Single and paired edits to a nanobody against a Halobacteriales cupin

The target was a cupin domain-containing protein from Halobacteriales, with the sequence: MERTRLDFDRYFEVVMETEEAQVAEMTVGPGEHVGGPDNYHADSDQWLFVVSGTGVVTVDGEEERVETGDLLRIDSGERHGIENGGEAPLQTLNLYTPPR

The starting nanobody, numbered sequentially along its chain rather than by an antibody scheme, was: EVQLVESGGGLVQPGGSLRLSCAASGFTLSEYGMSWVRQAPGKGLEWIGRILSSGILNYNPSLKSLVTISRDNSKNTLYLQMNSLRAEDTATYYCARENSFGIISPGSLDGLDYWGQGTTVTVSS

In silico complex, binder last:
Amino acid sequence: MERTRLDFDRYFEVVMETEEAQVAEMTVGPGEHVGGPDNYHADSDQWLFVVSGTGVVTVDGEEERVETGDLLRIDSGERHGIENGGEAPLQTLNLYTPPR
Amino acid sequence: EVQLVESGGGLVQPGGSLRLSCAASGFTLSEYGMSWVRQAPGKGLEWIGRILSSGILNYNPSLKSLVTISRDNSKNTLYLQMNSLRAEDTATYYCARENSFGIISPGSLDGLDYWGQGTTVTVSS
């Protein structure tokens, strides 16, 4: 068994990894954004779980508002970005299968 | 080829208003974060504000009451409306595209990957 506590003290941090999966915490601060129409993962699916906060995730030009408790799957090759228009941090847990 | 062309600058009297345009080509403007930046003569770059692809707006707090950013996606064009202009607003005004890599904070100048050549605004009586 491997255990860690997510502290979200960085923009992005890999917290666990095996040959099959990579798990990372990510924080998008107020007014910040990450990714966009040129950003994609060629060989990995991304499973994005919102731990806390709100934001807008855009996948291949389609926008989804997200909030605490939401889970999204972003398929390999899909172009995506995340925007936080709120006043609180958007904190997410991300699973990449296979690892990036 | 990505290009940004600003227009609408010129001479305006104090207290006046002006709308600047930024025509984008080579990319879909609404898919990117877009910023306005200015440089007064002899001064450094000053970030004015930006609009994100979702329409989220952020402004430099010192300028928030003077400016409004908007876009017209059908014309692939970004706008900066400026009101109650003062002599200190004399500057070259640039539009710039926010890059799609890494995390970009509001006010980041290092996160801007393509710039227009600028349009000059002179506020003078």

All structures and changes in binding described here were predicted by computation, and none was observed in an experiment.

The first trial made the edit I56L in the binder's CDR2, where the isoleucine rested against target G85. The variant ranked lower than its parent, the best design up to that point. Leucine still met G85, but nearby binder S54 lost its contact with target V56. Moving the branch point of the side chain may have been enough to shift this part of the loop.

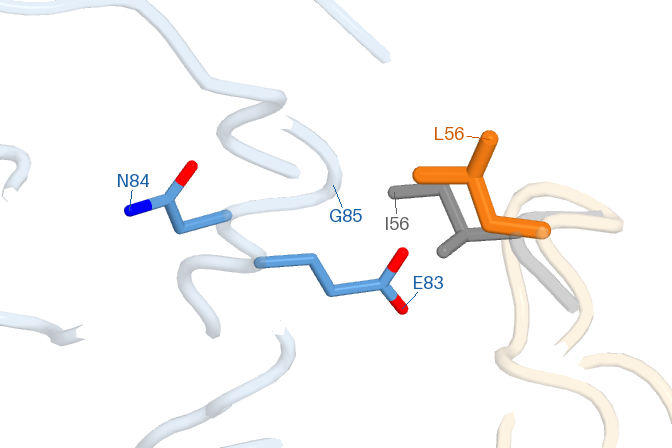
The I56L edit beside target E83, N84 and G85, with the old side chain in gray, the new one in orange and target residues in blue. Only one of the repeated predictions is pictured each time, with dashes for its possible hydrogen bonds; only those that persist from model to model count as bonds in the text.

In the second trial, S53D replaced a CDR2 serine that hydrogen-bonded to target E83 through both its backbone and its side chain. The edit was predicted to destabilize the complex greatly. No reliable binding arrangement emerged, so the new contacts were unknown, but repulsion between the aspartate and E83 was a likely cause.

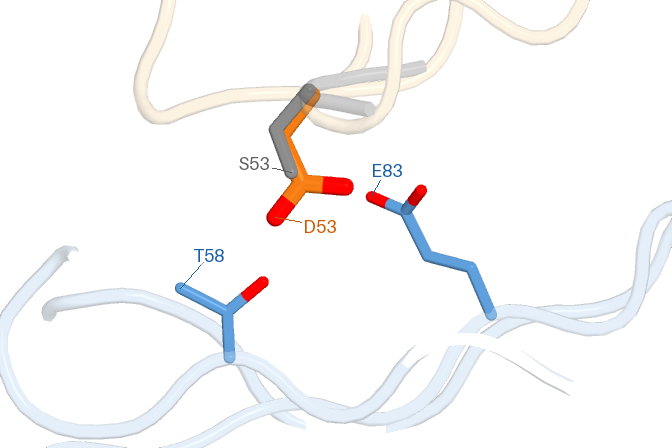
S53D laid onto the parent's pose, with target T58 and E83.

The third trial combined R50E in CDR2 with S105G in CDR3. The arginine had donated a hydrogen bond to the backbone of target G31, while the serine had lain against target E32 and hydrogen-bonded to it. This pair ranked far lower, and the nanobody could not be placed on the target with confidence. An added negative charge near E32, the missing hydroxyl or a more flexible loop could each have contributed.

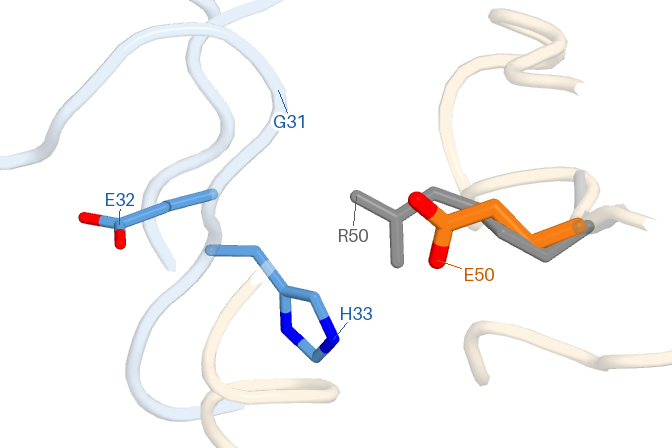
R50E superimposed on the parent's pose, with target G31, E32 and H33.

The fourth trial, P106K, changed a CDR3 proline that sat against target G31 and E32. A less stable complex was predicted. The lysine kept contact with G31 and formed a backbone hydrogen bond to it, but no longer touched E32. Elsewhere, binder S100 gained a backbone bond to target G36, and binder I103 moved from target V28 to V34. The fit and rigidity of proline were perhaps worth more than the added bonds.

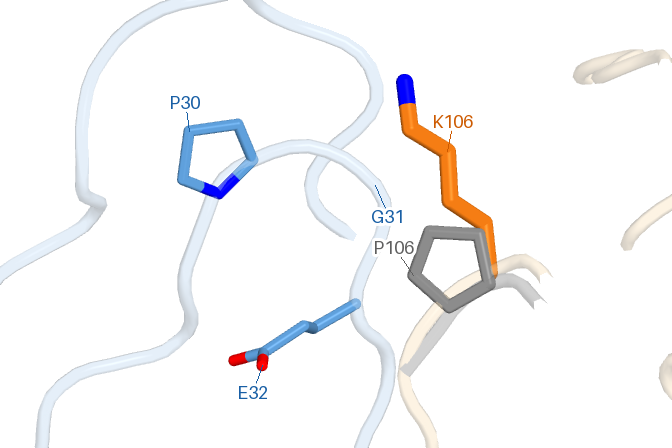
P106K with target P30, G31 and E32.

In the fifth trial, I104H was paired with P106T at the same proline. Binder I104, also in CDR3, had lain against target H33, with a hydrogen bond joining their backbones. The variant ranked below the parent. Histidine preserved both interactions with H33, whereas threonine exchanged the proline's packing for a hydrogen bond to the G31 backbone. Binder G102 gained a backbone bond to target G35, and I103 again shifted toward V34. Loss of the proline was a plausible cost, although it could not be separated from the effect of the histidine.

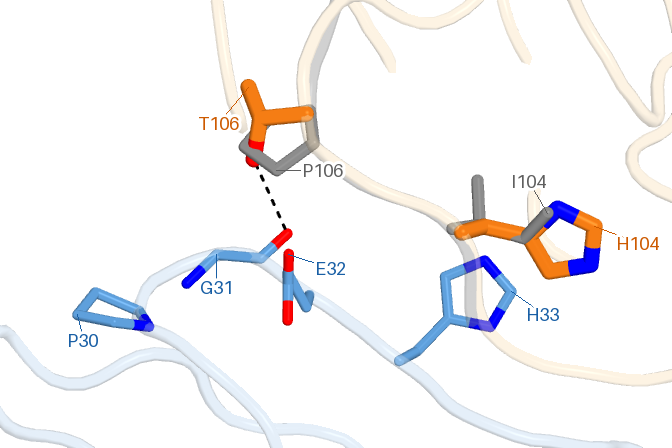
I104H and P106T along target residues P30 to H33.

The sixth trial joined S54T to I104S, again replacing the isoleucine beside target H33. In CDR2, S54 had touched target V56 and made backbone and side-chain hydrogen bonds to E83. Together the edits were predicted to destabilize the complex. Both positions kept their contacts, and the threonine added packing against E83. CDR3 gained backbone bonds to target G35 and G36 and traded V28 for V34, while binder E31 in CDR1 lost target P37. These contacts did not clearly explain the result, though serine may have covered H33 less well.

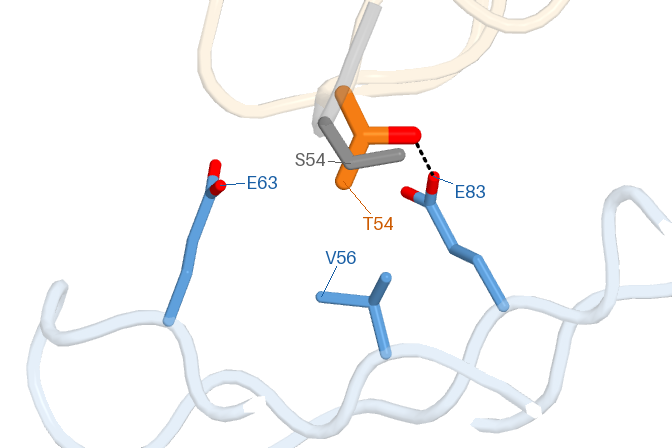
S54T among target V56, E63 and E83.

The seventh trial introduced R50K and G102D. The arginine had bonded to the target G31 backbone, and the CDR3 glycine only grazed target H33, V34 and G35. The design fell far below the parent in rank and yielded no dependable pose. A glycine so near the target may have left little room for a charged side chain, but neither edit was tested alone.

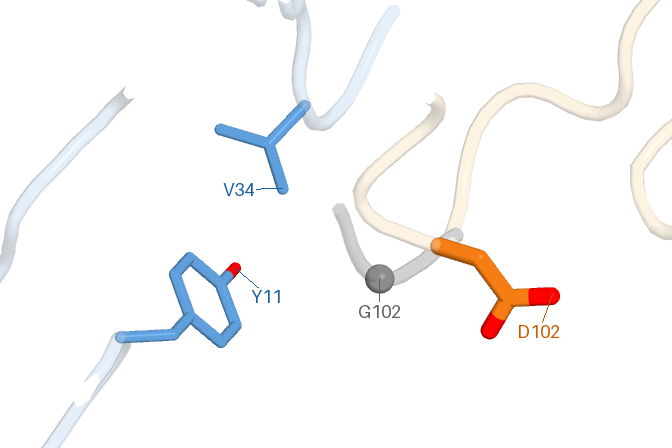
G102D with target Y11 and V34.

In the eighth trial, S100H enlarged a CDR3 residue that rested on target G36. This edit was predicted to make the complex less stable. The histidine spread across target G35, G36 and P37, but the adjacent binder residue F101 lost its contact with D38. The ring may have gained its wider footprint by displacing its neighbour, suggesting that a small residue better suited this target loop.

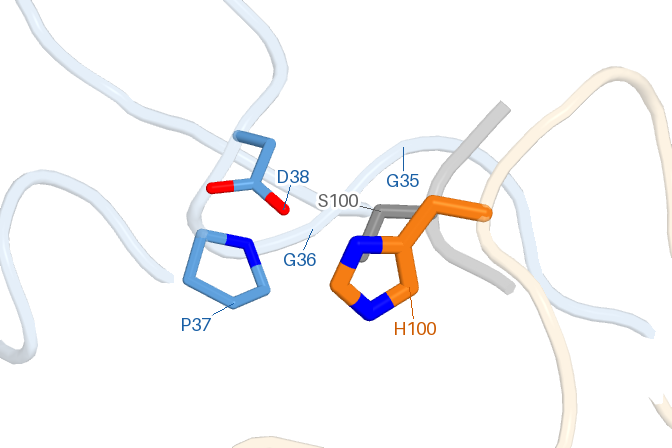
S100H beside target G35, G36, P37 and D38.

The ninth trial made two CDR3 edits, F101I and I103K. The phenylalanine had touched target D38, and the isoleucine had lain among target Y11, V28 and E32. The variant ranked higher and became the parent, so both edits were carried forward. I101 retained the D38 contact and added a backbone hydrogen bond to target G35. K103 lay against Y11, E32 and V34 and formed a salt bridge with E32. Binder R97 also gained a salt bridge with D38, and binder S100 and G102 bonded to the backbones of G36 and G35, although binder E31 lost P37. Lysine plausibly suited a partly nonpolar, partly acidic site, but the gain belonged to the pair, and the E32 salt bridge did not persist in later models.

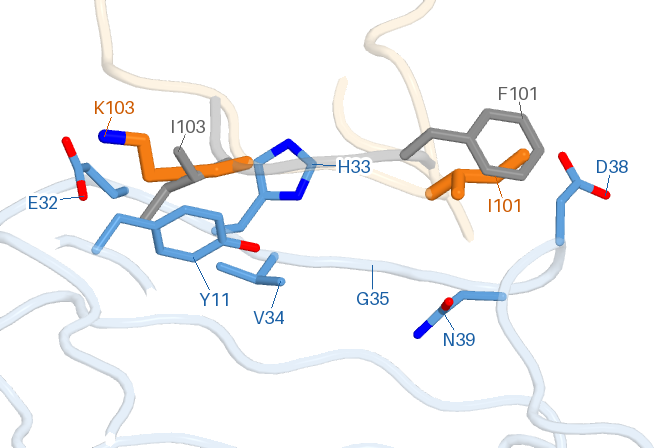
I103K and F101I with target residues including Y11, E32, V34, G35 and D38.

The tenth trial tested S53Y, replacing the serine that held target E83 through two hydrogen bonds. A large destabilization was predicted relative to the new parent. Tyrosine leaned on E83 and bonded to the backbone of target I82, but both original bonds disappeared, as did the contact between binder S54 and target V56. Taken with S53D, this suggested that the position needed a small, uncharged residue that let the loop approach E83 closely.

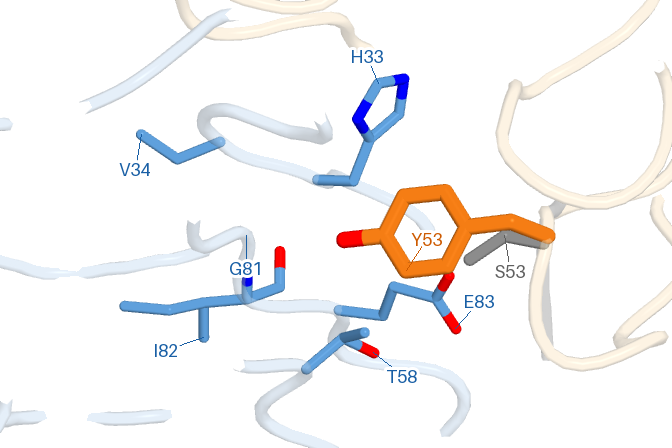
S53Y with target residues including T58, G81, I82 and E83.

In the eleventh trial, I104V removed one carbon from the side chain that lay on target H33, at a position also bonded to that residue's backbone. The edit was predicted to stabilize the complex and was kept in the parent. Valine made the same contacts as isoleucine, so these offered no explanation. It may have fitted more comfortably while remaining branched and nonpolar, unlike the histidine and serine tried earlier.

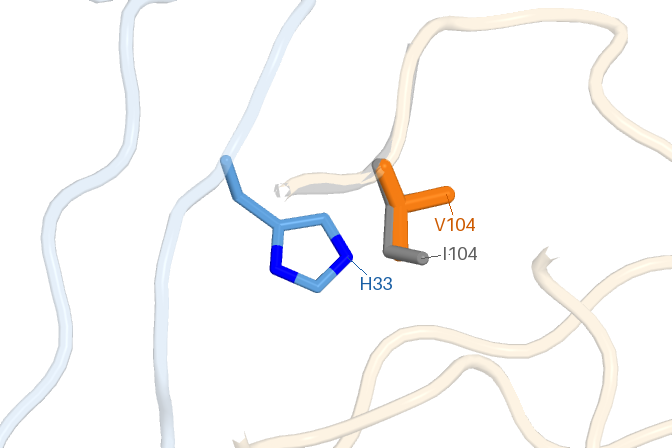
I104V beside target H33.

The twelfth trial combined R50N, at the arginine bonded to target G31, with V104T, at the valine against target H33. The variant ranked about level with the parent, which was retained. Threonine, similar to valine in shape, kept both H33 interactions. N50 made no lasting target contact, but binder N58 took over the bond to G31. Binder E31 and I56 gained contacts with target P37 and E83 respectively, while binder S53 lost its side-chain bond to E83. The arginine therefore appeared replaceable, though the two edits might have had opposing effects.

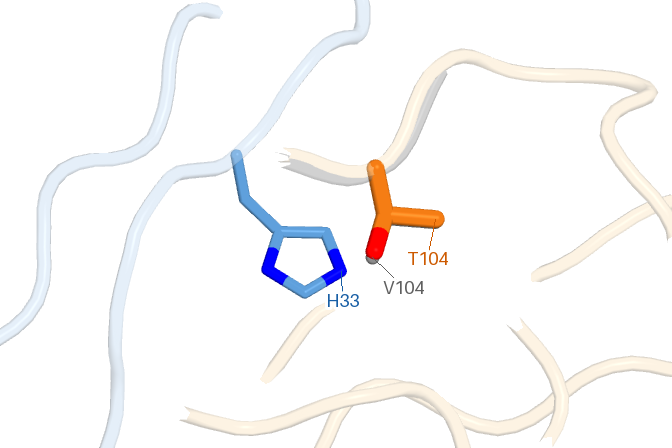
V104T beside target H33.

The thirteenth trial made E98H and V104Q, changing two CDR3 residues that met target H33, the glutamate through a hydrogen bond and the valine through packing and a backbone bond. The pair ranked far lower. All these interactions survived, H98 added packing against H33, and binder S100 reached target P37, so the contacts did not account for the drop. Histidine might have been a poorer partner for H33 than a carboxylate, or glutamine too long and polar for position 104.

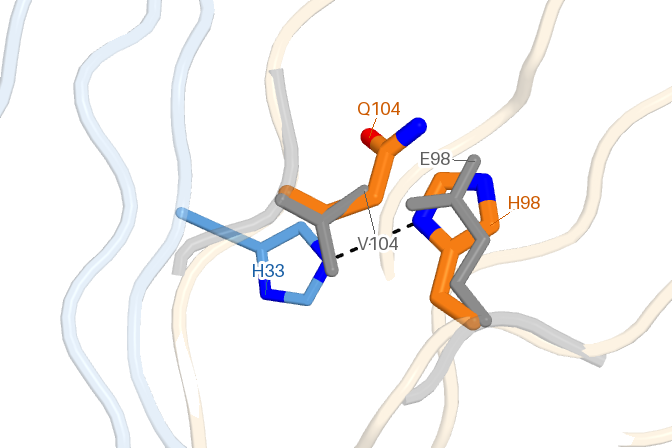
V104Q and E98H around target H33.

In the fourteenth trial, N99Y accompanied K103N in CDR3. The asparagine had made only glancing contact with target H33 and G35, whereas the lysine had stretched along Y11, E32 and V34. The prediction was a strongly destabilized complex, with no trustworthy placement of the binder. A bulky tyrosine could have distorted the loop, and the shorter, neutral residue at 103 could have forfeited the lysine's reach and charge.

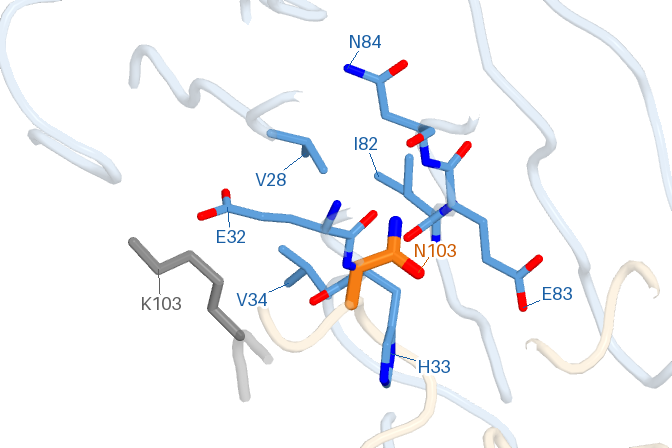
K103N laid onto the parent's pose, with target residues including V28, E32, H33 and V34.

The fifteenth trial, I101D, replaced the isoleucine that rested against target D38. It ranked far below the parent, and its bound arrangement could not be confidently modelled. Both phenylalanine and isoleucine had offered a nonpolar surface here, whereas aspartate probably brought like charges together.

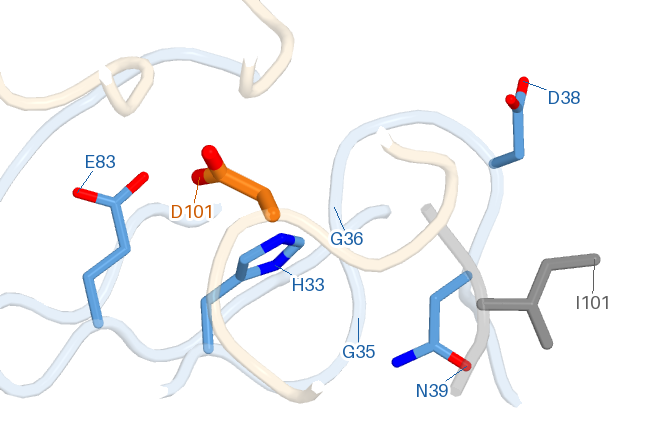
I101D superimposed on the parent's pose, with target residues including G35, G36, D38 and N39.

The sixteenth trial made R50S, removing the arginine that bonded to the target G31 backbone. This edit was predicted to stabilize the complex and was carried forward. Serine had no persistent contact with the target. As in the variant containing R50N, binder N58 supplied the bond to G31 and binder S53 lost its side-chain bond to E83. A small neutral residue may have made room for N58. That reading was compatible with the poor ranks of the glutamate and lysine variants, although each of those carried a second edit.

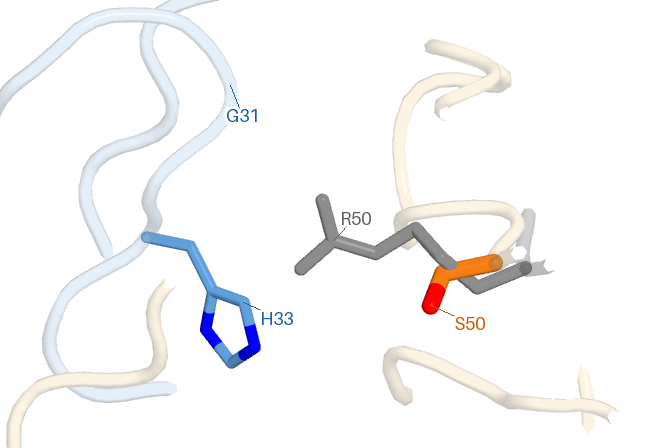
R50S with target G31 and H33.

The best design overall thus carried R50S, F101I, I103K and I104V. It ranked far higher than the starting nanobody, and its interface was predicted with confidence. Its sequence was: EVQLVESGGGLVQPGGSLRLSCAASGFTLSEYGMSWVRQAPGKGLEWIGSILSSGILNYNPSLKSLVTISRDNSKNTLYLQMNSLRAEDTATYYCARENSIGKVSPGSLDGLDYWGQGTTVTVSS

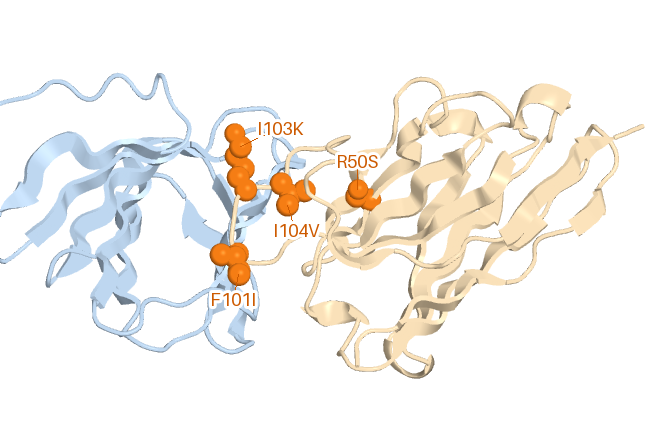
The whole final complex, with the target in pale blue, the binder in pale orange and the side chains that differ from the start as orange spheres.

Taken together, the predictions favored a binder whose CDR3 followed the target from G31 to D38, with backbone hydrogen bonds from binder positions 100, 101, 102 and 104 to target G36, G35 and H33. The preferred residues were a small serine at 100, a nonpolar side chain at 101, a compact valine at 104 and proline at 106. Lysine at 103, favored together with I101, lay across target Y11, E32 and V34. Binder Y32 and R97 engaged target D38 and were never edited, while binder E98, G102 and S105, which bonded to target H33, G35 and E32 respectively, were changed only in pairs that ranked far lower.

In CDR2, the predictions favored serines at 53 and 54 to hold target E83, isoleucine at 56 against G85, and a small neutral residue at 50, with N58 meeting G31. They disfavored new acidic side chains facing target E83 or D38, bulky rings at binder positions 53 and 100, and replacement of P106. Added contacts often accompanied a lower rank, so the predicted preference appeared to be for side chains of suitable size and charge that let the binder's backbone lie close to the target.